Shaping a nanobody against a phage gp6-like head-tail connector protein

A phenylalanine stands out from a helix of the target, a phage gp6-like head-tail connector protein, or possibly one domain of it. With a leucine one turn away, it offers an oily patch to a nanobody of 116 residues. All the structures and binding outcomes here come from computation, and none has been measured.

The target sequence is: MLEIVKNRCGIAESVTVYDGDIDLYIKDCLADMAASGVPERLVTNSDDYEGVVTAVSLYVKAYLGNDRTDTEKYLQLYRKKVFRLSLEEGGS

The starting nanobody, numbered sequentially rather than by an antibody scheme, is: QLQLVESGGGLVQAGGSLRLSCTASGSTDYQGWFRQGPGKEREFVAVINVDRGSTYYVDSVKGRFTISRDNAKNTLYLQMNSLKSEDTAVYYCAAWTLEPRPRMYWGKGTRVTVSS

Co-folded model of the target and the binder:
């Protein structure tokens, strides 16, 4: 998950200074999705589902960046994406 | 904690109609219905945007099921017409609150049985 999210955020694989923060944001995001009704199958196999990867990347972009306007934009997109993922209920 | 209380399930003959109700204890952004048939995974049925009133349905129920709300009673409805044996399931009311974090809430379910 970490390297996929770095690529989506435009962070080179060799740039490791953010890796600790990104890992914490990923863990927080996946826990948030589980609490939001995203099926457990999607959360536990998150690397396999582009919709989940997209939602995590939006979440990380929101908190990793410095621009408050971009933060609210990414969070709004994240919230809508999580809602859409919750409609794919598969036995959560 | 948001609480959801369903009612209206029962036994009905194929081709018949049934209306499910769900009362919510607080404000929500979306409300909807899921169902779980015997030996199947829980599946999405219908959802309504509380503020805008826009609706979305799974293809298998389009034209037969109608989701609606009574805002004064804070009550969600599912009108089910032209029922088929395939519609036999436990029906769950669901609600979403999106801010500050997305959260989803479930009712305990109401059983619908469609006999041929």
């Amino acid at each position: 998950m970490l390297e996929i999210v770095k690529n989506r955020c435009g962070i080179a694989e060799s740039v490791t200074v953010y890796d600790g923060d990104i890992d914490l944001y990923i863990k927080d995001c996946l826990a948030d999705m589980a609490a939001s009704g995203v099926p457990e199958r999607l959360v536990t196999n998150s690397d396999d589902y582009e919709g989940v990867v997209t939602a995590v990347s939006l979440y990380v972009k929101a908190y990793l960046g410095n621009d408050r306007t971009d933060t609210e934009k990414y969070l709004q997109l994240y919230r809508k994406k999580v809602f859409r993922l919750s409609l794919e209920e598969g036995g959560s | 904690q948001l609480q959801l209380v369903e009612s209206g399930g029962g036994l009905v003959q194929a081709g018949g109609s049934l209306r499910l109700s769900c009362t919510a204890s607080g404000s929500t952004d979306y409300q909807g219905w899921f169902r779980q048939g015997p030996g199947k995974e829980r599946e999405f049925v219908a959802v309504i945007n509380v503020d805008r009133g826009s609706t979305y349905y799974v293809d298998s129920v389009k034209g037969r099921f109608t989701i609606s709300r009574d805002n004064a009673k804070n009550t969600l409805y599912l009108q089910m017409n032209s029922l088929k044996s395939e519609d036999t399931a436990v029906y769950y009311c669901a609600a979403w609150t999106l801010e500050p974090r997305p959260r989803m809430y479930w009712g305990k379910g109401t059983r619908v049985t469609v006999s041929s």

That phenylalanine is the target's F83, and the leucine is L87. The binder covers the pair with Y30, F34, F44, V47 and W96, while its loop residues 99 to 104 reach toward the target's R79, D32, S36 and G37. Each trial makes swaps in the binder, starting from the best design so far, the incumbent.

What happens with V to L at position 47, L to E at position 98 and R to E at position 103? V47 rests on the target's F83, L98 grazes its R79 and F83, and R103 forms a salt bridge with its D32 and touches its A35. Predicted affinity falls sharply, and no reliable binding arrangement emerges. A glutamate facing the target's D32 may be repelled, though any of the swaps could be responsible.

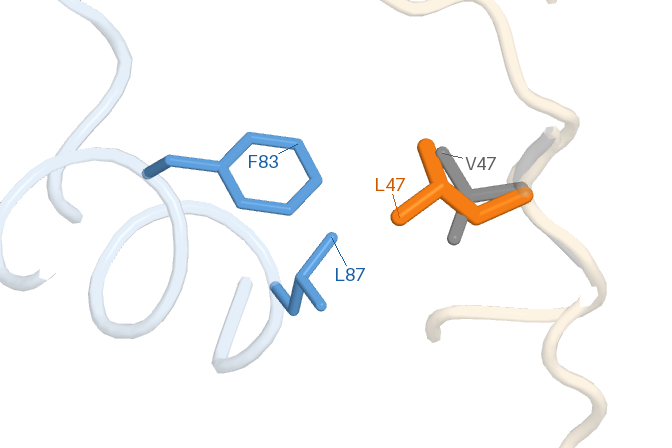
V to L at position 47, overlaid on the earlier pose, with the old side chain gray, the new one orange and the target's F83 and L87 blue. In every panel, a dashed line is a polar contact in that particular model; only those that persist from model to model count as bonds in the text.

What about T to I at position 28, E to Y at position 99 and M to R at position 104? T28 has no lasting contact, E99 pairs with the target's R79, and M104 lies against its S36 and G37. This design is predicted to bind better and becomes the incumbent, carrying all three swaps forward. I28 stays off the interface, and Y99 leans on the target's R79 without the salt bridge. R104 still touches the target's G37, hydrogen-bonds to the backbone of its G37 and S86, and pairs with its E89. These new polar contacts are a plausible source of the gain, although the swap is not tested alone.

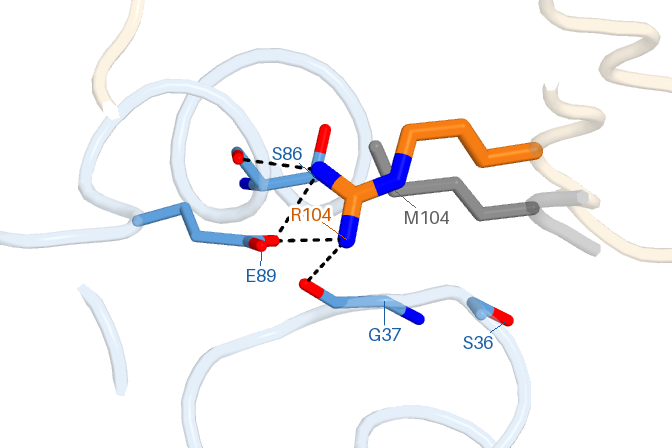
M to R at position 104, with the target's S36, G37, S86 and E89.

How does the binder take Y to R at position 30, Y to L at position 99 and R to Y at position 104? Y30 sits on the target's F83, Y99 on its R79, and R104 holds its backbone and E89. The variant comes out far behind in the prediction, with no dependable placement. Tyrosine cannot replace arginine's salt bridge, which may be part of the cost.

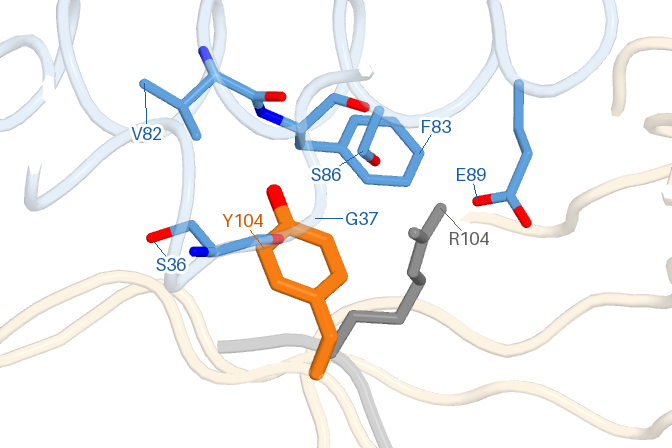
R to Y at position 104, overlaid on the earlier pose near the target's G37, S86 and E89.

What would you expect from W to S at position 96 and L to F at position 98? W96 spans the target's F83 and L87 and hydrogen-bonds to its S86, while L98 now rests on its R79. The pair is predicted to be strongly deleterious, and the complex is left uncertain. Serine is probably too small and polar to cover the oily patch, though the bulkier F98 could also interfere.

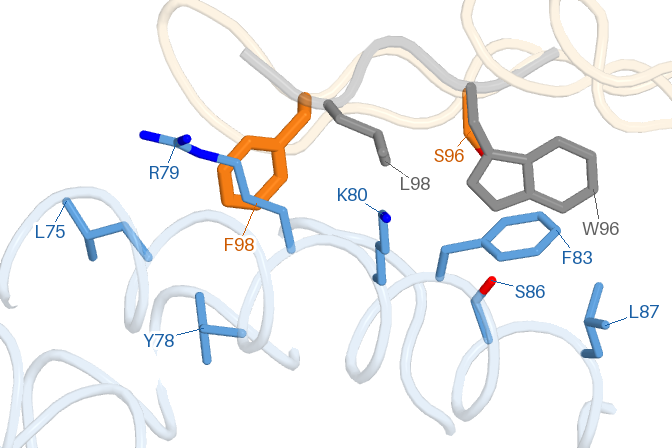
W to S at position 96 and L to F at position 98, overlaid on the earlier pose by the target's R79, F83, S86 and L87.

And Y to I at position 30, W to I at position 96 and L to Q at position 98? Both aromatic residues touch the target's F83, W96 also meets its S86 and L87, and L98 touches its R79. Predicted affinity drops steeply, with no trustworthy contacts to inspect. Isoleucine is hydrophobic, but its branched shape may be a poor substitute for tryptophan's broad face.

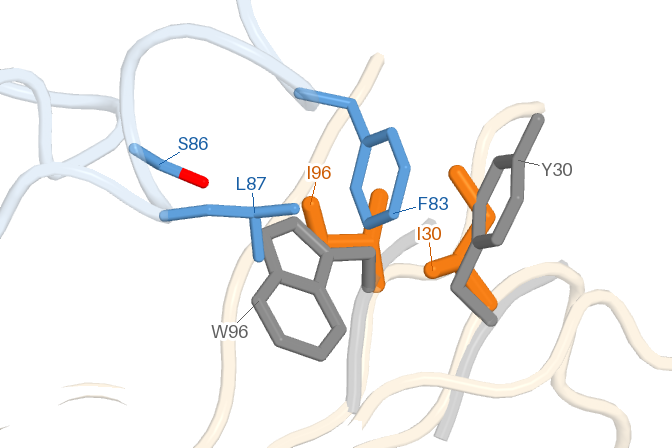
W to I at position 96 and Y to I at position 30, overlaid on the earlier pose by the target's F83, S86 and L87.

Where do L to E at position 98 and R to A at position 104 lead? L98 lies on the target's R79, and R104 links its G37, S86 and E89. The design is predicted to bind much worse and finds no convincing fit. Alanine can make none of arginine's side-chain bonds, and any attraction between E98 and the target's R79 seems unable to compensate.

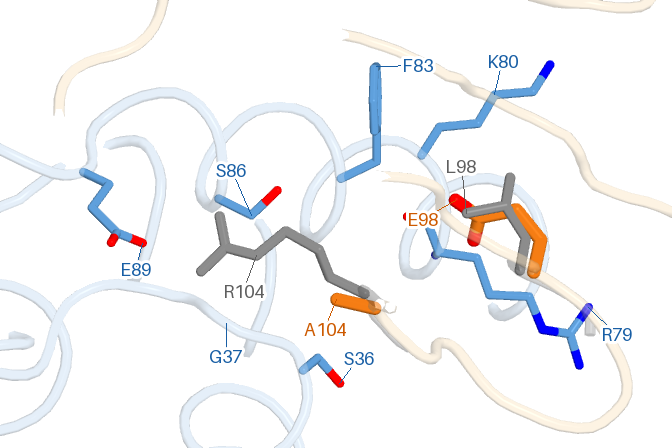
R to A at position 104 and L to E at position 98, overlaid on the earlier pose by the target's G37, R79, S86 and E89.

What follows from R to L at position 101, P to D at position 102 and R to H at position 103? Both arginines pair with the target's D32, and R103 hydrogen-bonds to its S36. P102 nestles among the target's S36, Y78, R79 and V82, with a backbone hydrogen bond to that serine. Together the swaps are expected to hurt badly, and the binder's placement is unresolved. Burying an aspartate could be costly, as could giving up the positive charges.

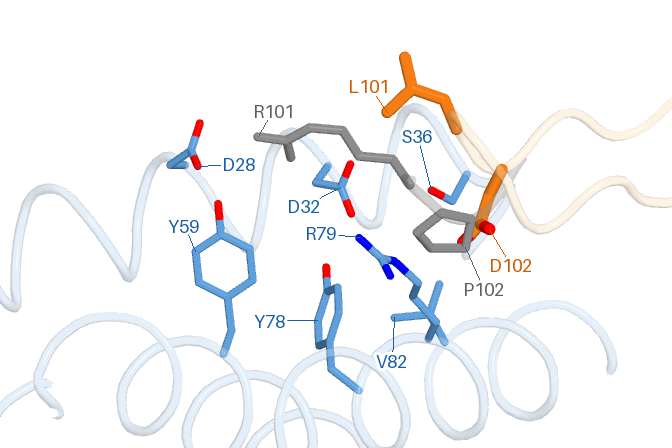
P to D at position 102 and R to L at position 101, with the target's D32, S36, Y78 and V82.

How do L to M at position 98 and R to T at position 104 fare? L98 contacts the target's R79, and R104 its G37, S86 and E89. The variant comes out behind in the prediction. M98 keeps the leucine's contact, while T104 trades the arginine's bonds for a hydrogen bond to the backbone of the target's S36. Elsewhere, the binder's R42 loses a salt bridge to the target's E89, and its P102 leaves the target's Y78. Threonine's short reach and lack of charge are a likely explanation.

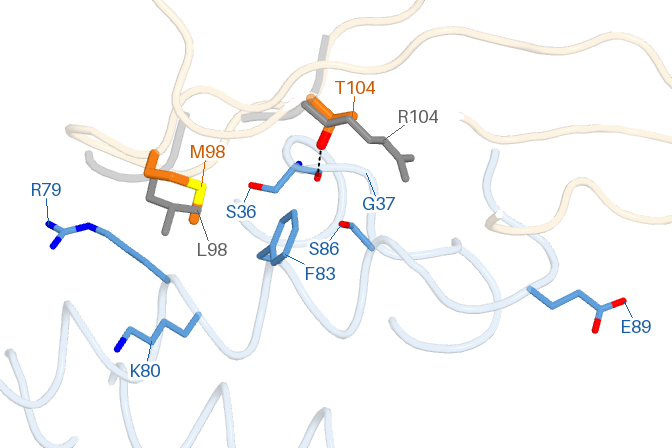
R to T at position 104 and L to M at position 98, with the target's S36, R79, S86 and E89.

What of T to V at position 97 and Y to G at position 99? T97 has no regular partner on the target, and Y99 rests on the target's R79. Predicted affinity falls a long way, leaving no clear binding geometry. Glycine removes the packing side chain and may make the loop too flexible.

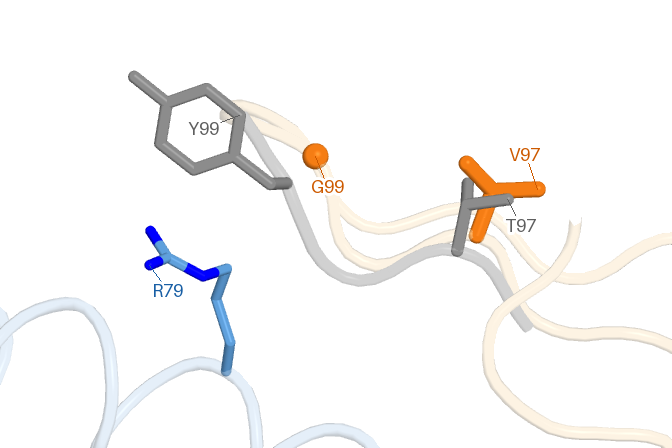
Y to G at position 99 and T to V at position 97, with the target's R79.

Which way do V to I at position 47 and P to A at position 102 move things? V47 touches the target's F83, and P102 sits among its S36, Y78, R79 and V82. The result is predicted to bind far worse, with no settled arrangement. Alanine may underfill the space or loosen the loop, or isoleucine may crowd the target's phenylalanine.

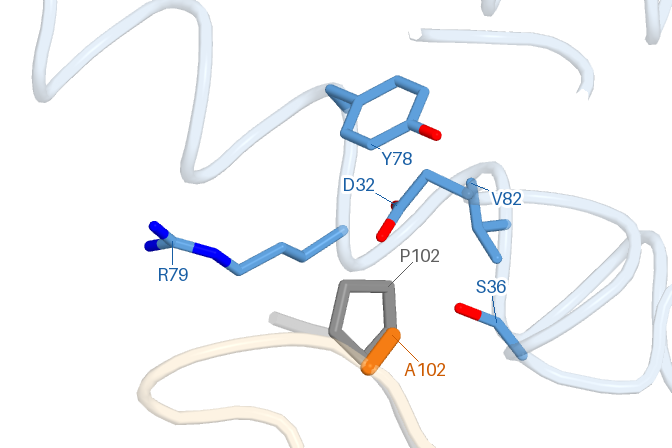
P to A at position 102, with the target's S36, Y78, R79 and V82.

What comes of V to W at position 47, W to V at position 96 and P to L at position 100? V47 and W96 share the target's F83, W96 also meets its S86 and L87, and the backbone of P100 hydrogen-bonds to its R79. The combination is predicted to be highly deleterious and yields no credible complex. A tryptophan at another position probably cannot reproduce the original fit, and losing proline may also reshape the loop.

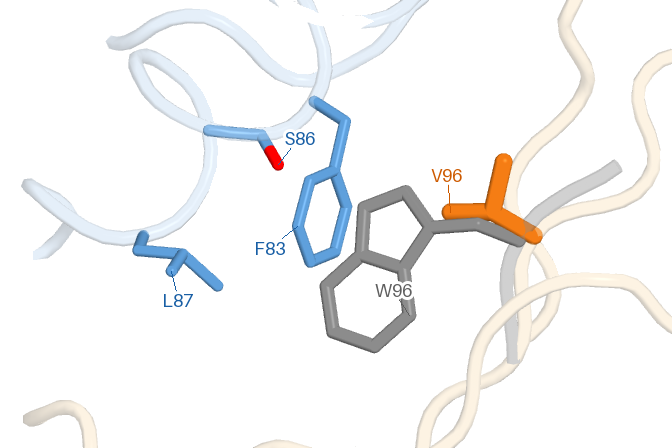
W to V at position 96, overlaid on the earlier pose by the target's F83, S86 and L87.

How about T to V at position 97 and P to V at position 102? T97 makes no consistent contact, while P102 touches the target's S36, Y78, R79 and V82. Predicted affinity rises greatly, and both swaps pass into the new incumbent. V97 has no steady partner either. V102 keeps the backbone hydrogen bond and most of proline's packing, though not with the target's Y78. The binder's L98 leaves the target's R79, and its R103 lets go of the target's D32 and S36. The contacts do not explain the gain. Perhaps the branched valines favor a better loop shape, but their effects cannot be separated.

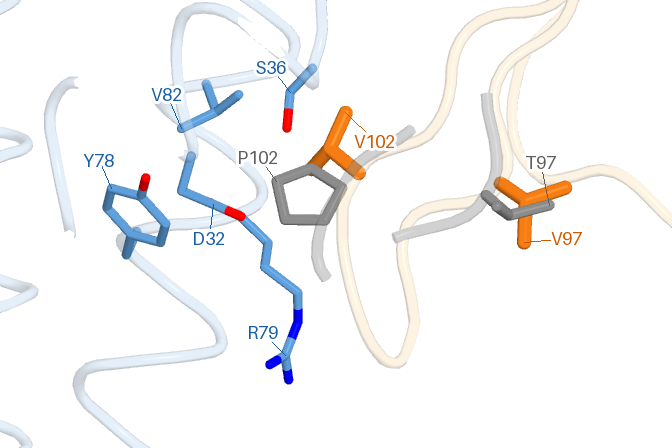
P to V at position 102 and T to V at position 97, with the target's S36, Y78, R79 and V82.

What do Y to E at position 30 and Y to E at position 99 do? The tyrosines lie on the target's F83 and R79, respectively. The pair is predicted to be roughly neutral, so the incumbent stays. E30 still touches the target's F83, and E99 adds a salt bridge to its packing on the target's R79. The binder's R52, however, now sits near the target's like-charged K80. Gains and costs may cancel, or both positions may simply be tolerant.

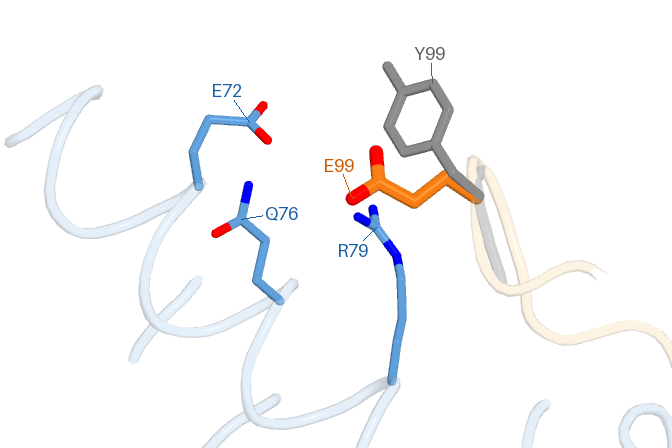
Y to E at position 99, with the target's E72, Q76 and R79.

What is your guess for L to Y at position 98, V to Y at position 102 and R to Q at position 104? L98 now rests on the target's F83, V102 fits against its S36, R79 and V82, and R104 bonds to its G37, S86 and E89. This design lands far behind in the prediction, its position on the target in doubt. Tyrosine may be too large for position 102, and glutamine lacks arginine's charge.

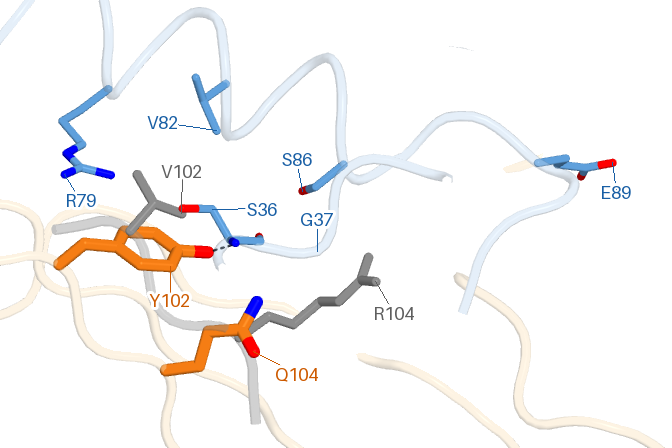
V to Y at position 102 and R to Q at position 104, with the target's S36, V82, S86 and E89.

What results from W to F at position 96 and R to L at position 104? W96 covers the target's F83 and L87, both residues hydrogen-bond to its S86, and R104 also holds its G37 and E89. Predicted affinity falls heavily. F96 keeps the packing without the hydrogen bond, and L104 only brushes the target's S36 and G37. The target's E89 loses the binder's F34, R42 and W106 and gains a like-charged neighbor in the binder's E43, while the binder's E41 picks up the target's G91. This suggests that oily contact alone cannot replace the polar bonds.

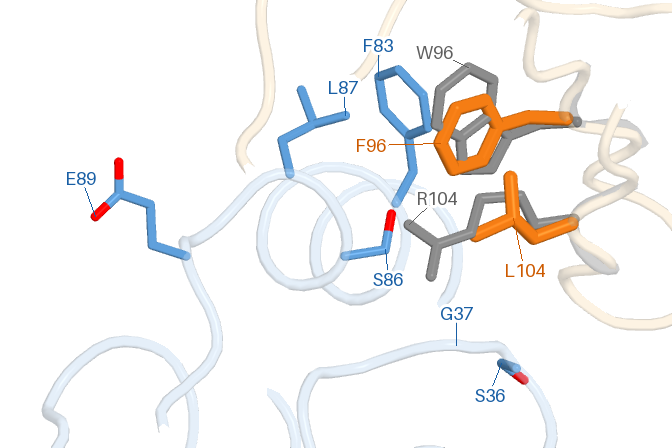
W to F at position 96 and R to L at position 104, with the target's G37, F83, S86, L87 and E89.

How do Y to G at position 99 and R to E at position 104 turn out? Y99 leans on the target's R79, and R104 bonds to its backbone and E89. The swaps are expected to hurt severely, and no firm docking appears. Glutamate probably repels the target's E89, and glycine may again slacken the loop.

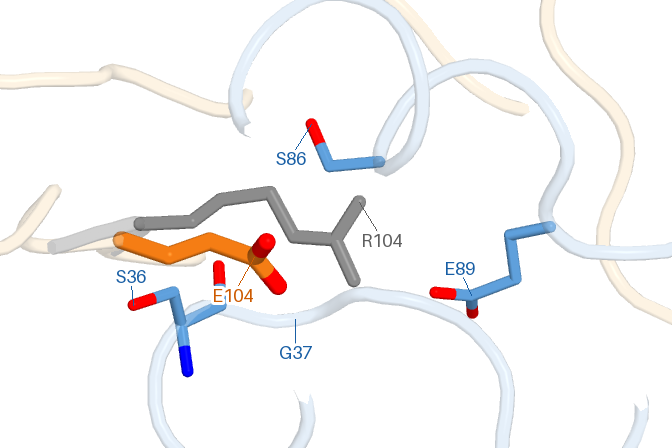
R to E at position 104, overlaid on the earlier pose near the target's G37, S86 and E89.

What happens with Y to M at position 30 and W to L at position 96? Both old residues touch the target's F83, and W96 also reaches its S86 and L87. The variant is predicted to bind much worse, without a well-defined complex. Since position 30 accepts glutamate in another pairing, suspicion falls more on losing tryptophan's ring and hydrogen bond.

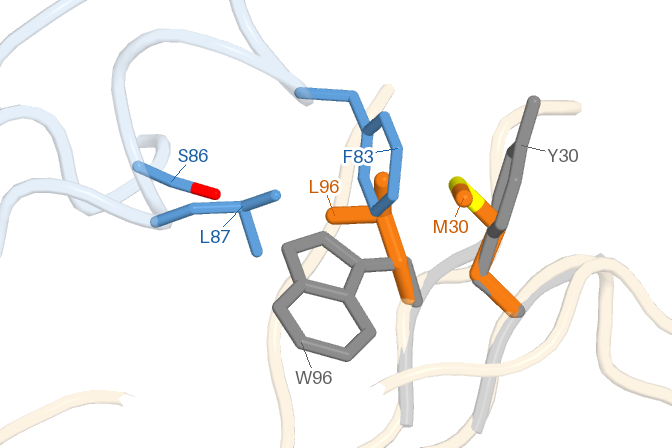
W to L at position 96 and Y to M at position 30, overlaid on the earlier pose by the target's F83, S86 and L87.

The best design overall carries T to I at position 28, T to V at position 97, E to Y at position 99, P to V at position 102 and M to R at position 104. It is predicted to bind far better than the start, and its interface is modelled with confidence.

Its sequence is: QLQLVESGGGLVQAGGSLRLSCTASGSIDYQGWFRQGPGKEREFVAVINVDRGSTYYVDSVKGRFTISRDNAKNTLYLQMNSLKSEDTAVYYCAAWVLYPRVRRYWGKGTRVTVSS

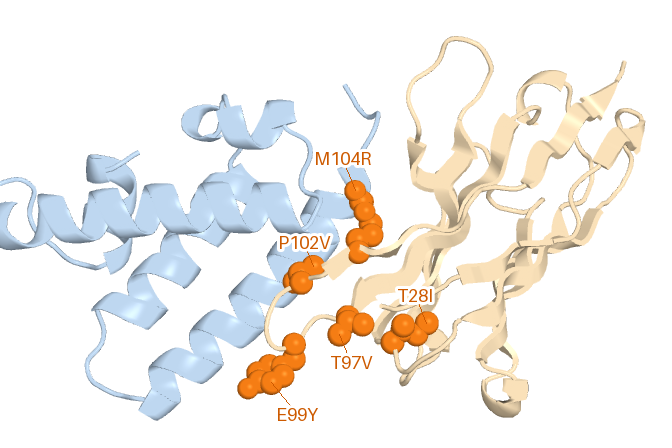
The whole final complex, with the target pale blue, the binder pale orange and the side chains that differ from the start as orange spheres.

So what does this target want from a binder? The predictions favor a hydrophobic cover over its F83 and L87, supplied by the binder's Y30, F34, F44, V47, W96 and L98. Tryptophan at position 96 combines a broad ring with a hydrogen bond to the target's S86. They also favor a long, positive hydrogen-bond donor at position 104, where arginine reaches the target's backbone at G37 and S86 and joins the binder's R42 in pairing with the target's E89. At position 102 they favor compact, nonpolar valine against the target's S36, R79 and V82, accompanied by valine at position 97. Positions 30 and 99 do about equally well as a pair of tyrosines or a pair of glutamates, and the best design needs no salt bridge to the target's D32.

Because the swaps always come in groups, each warning is an inference. Still, the predictions argue against replacing the binder's W96 or R104, enlarging V47, putting glycine at position 99 or glutamate at position 98, and giving position 102 a charged, tiny or bulky side chain.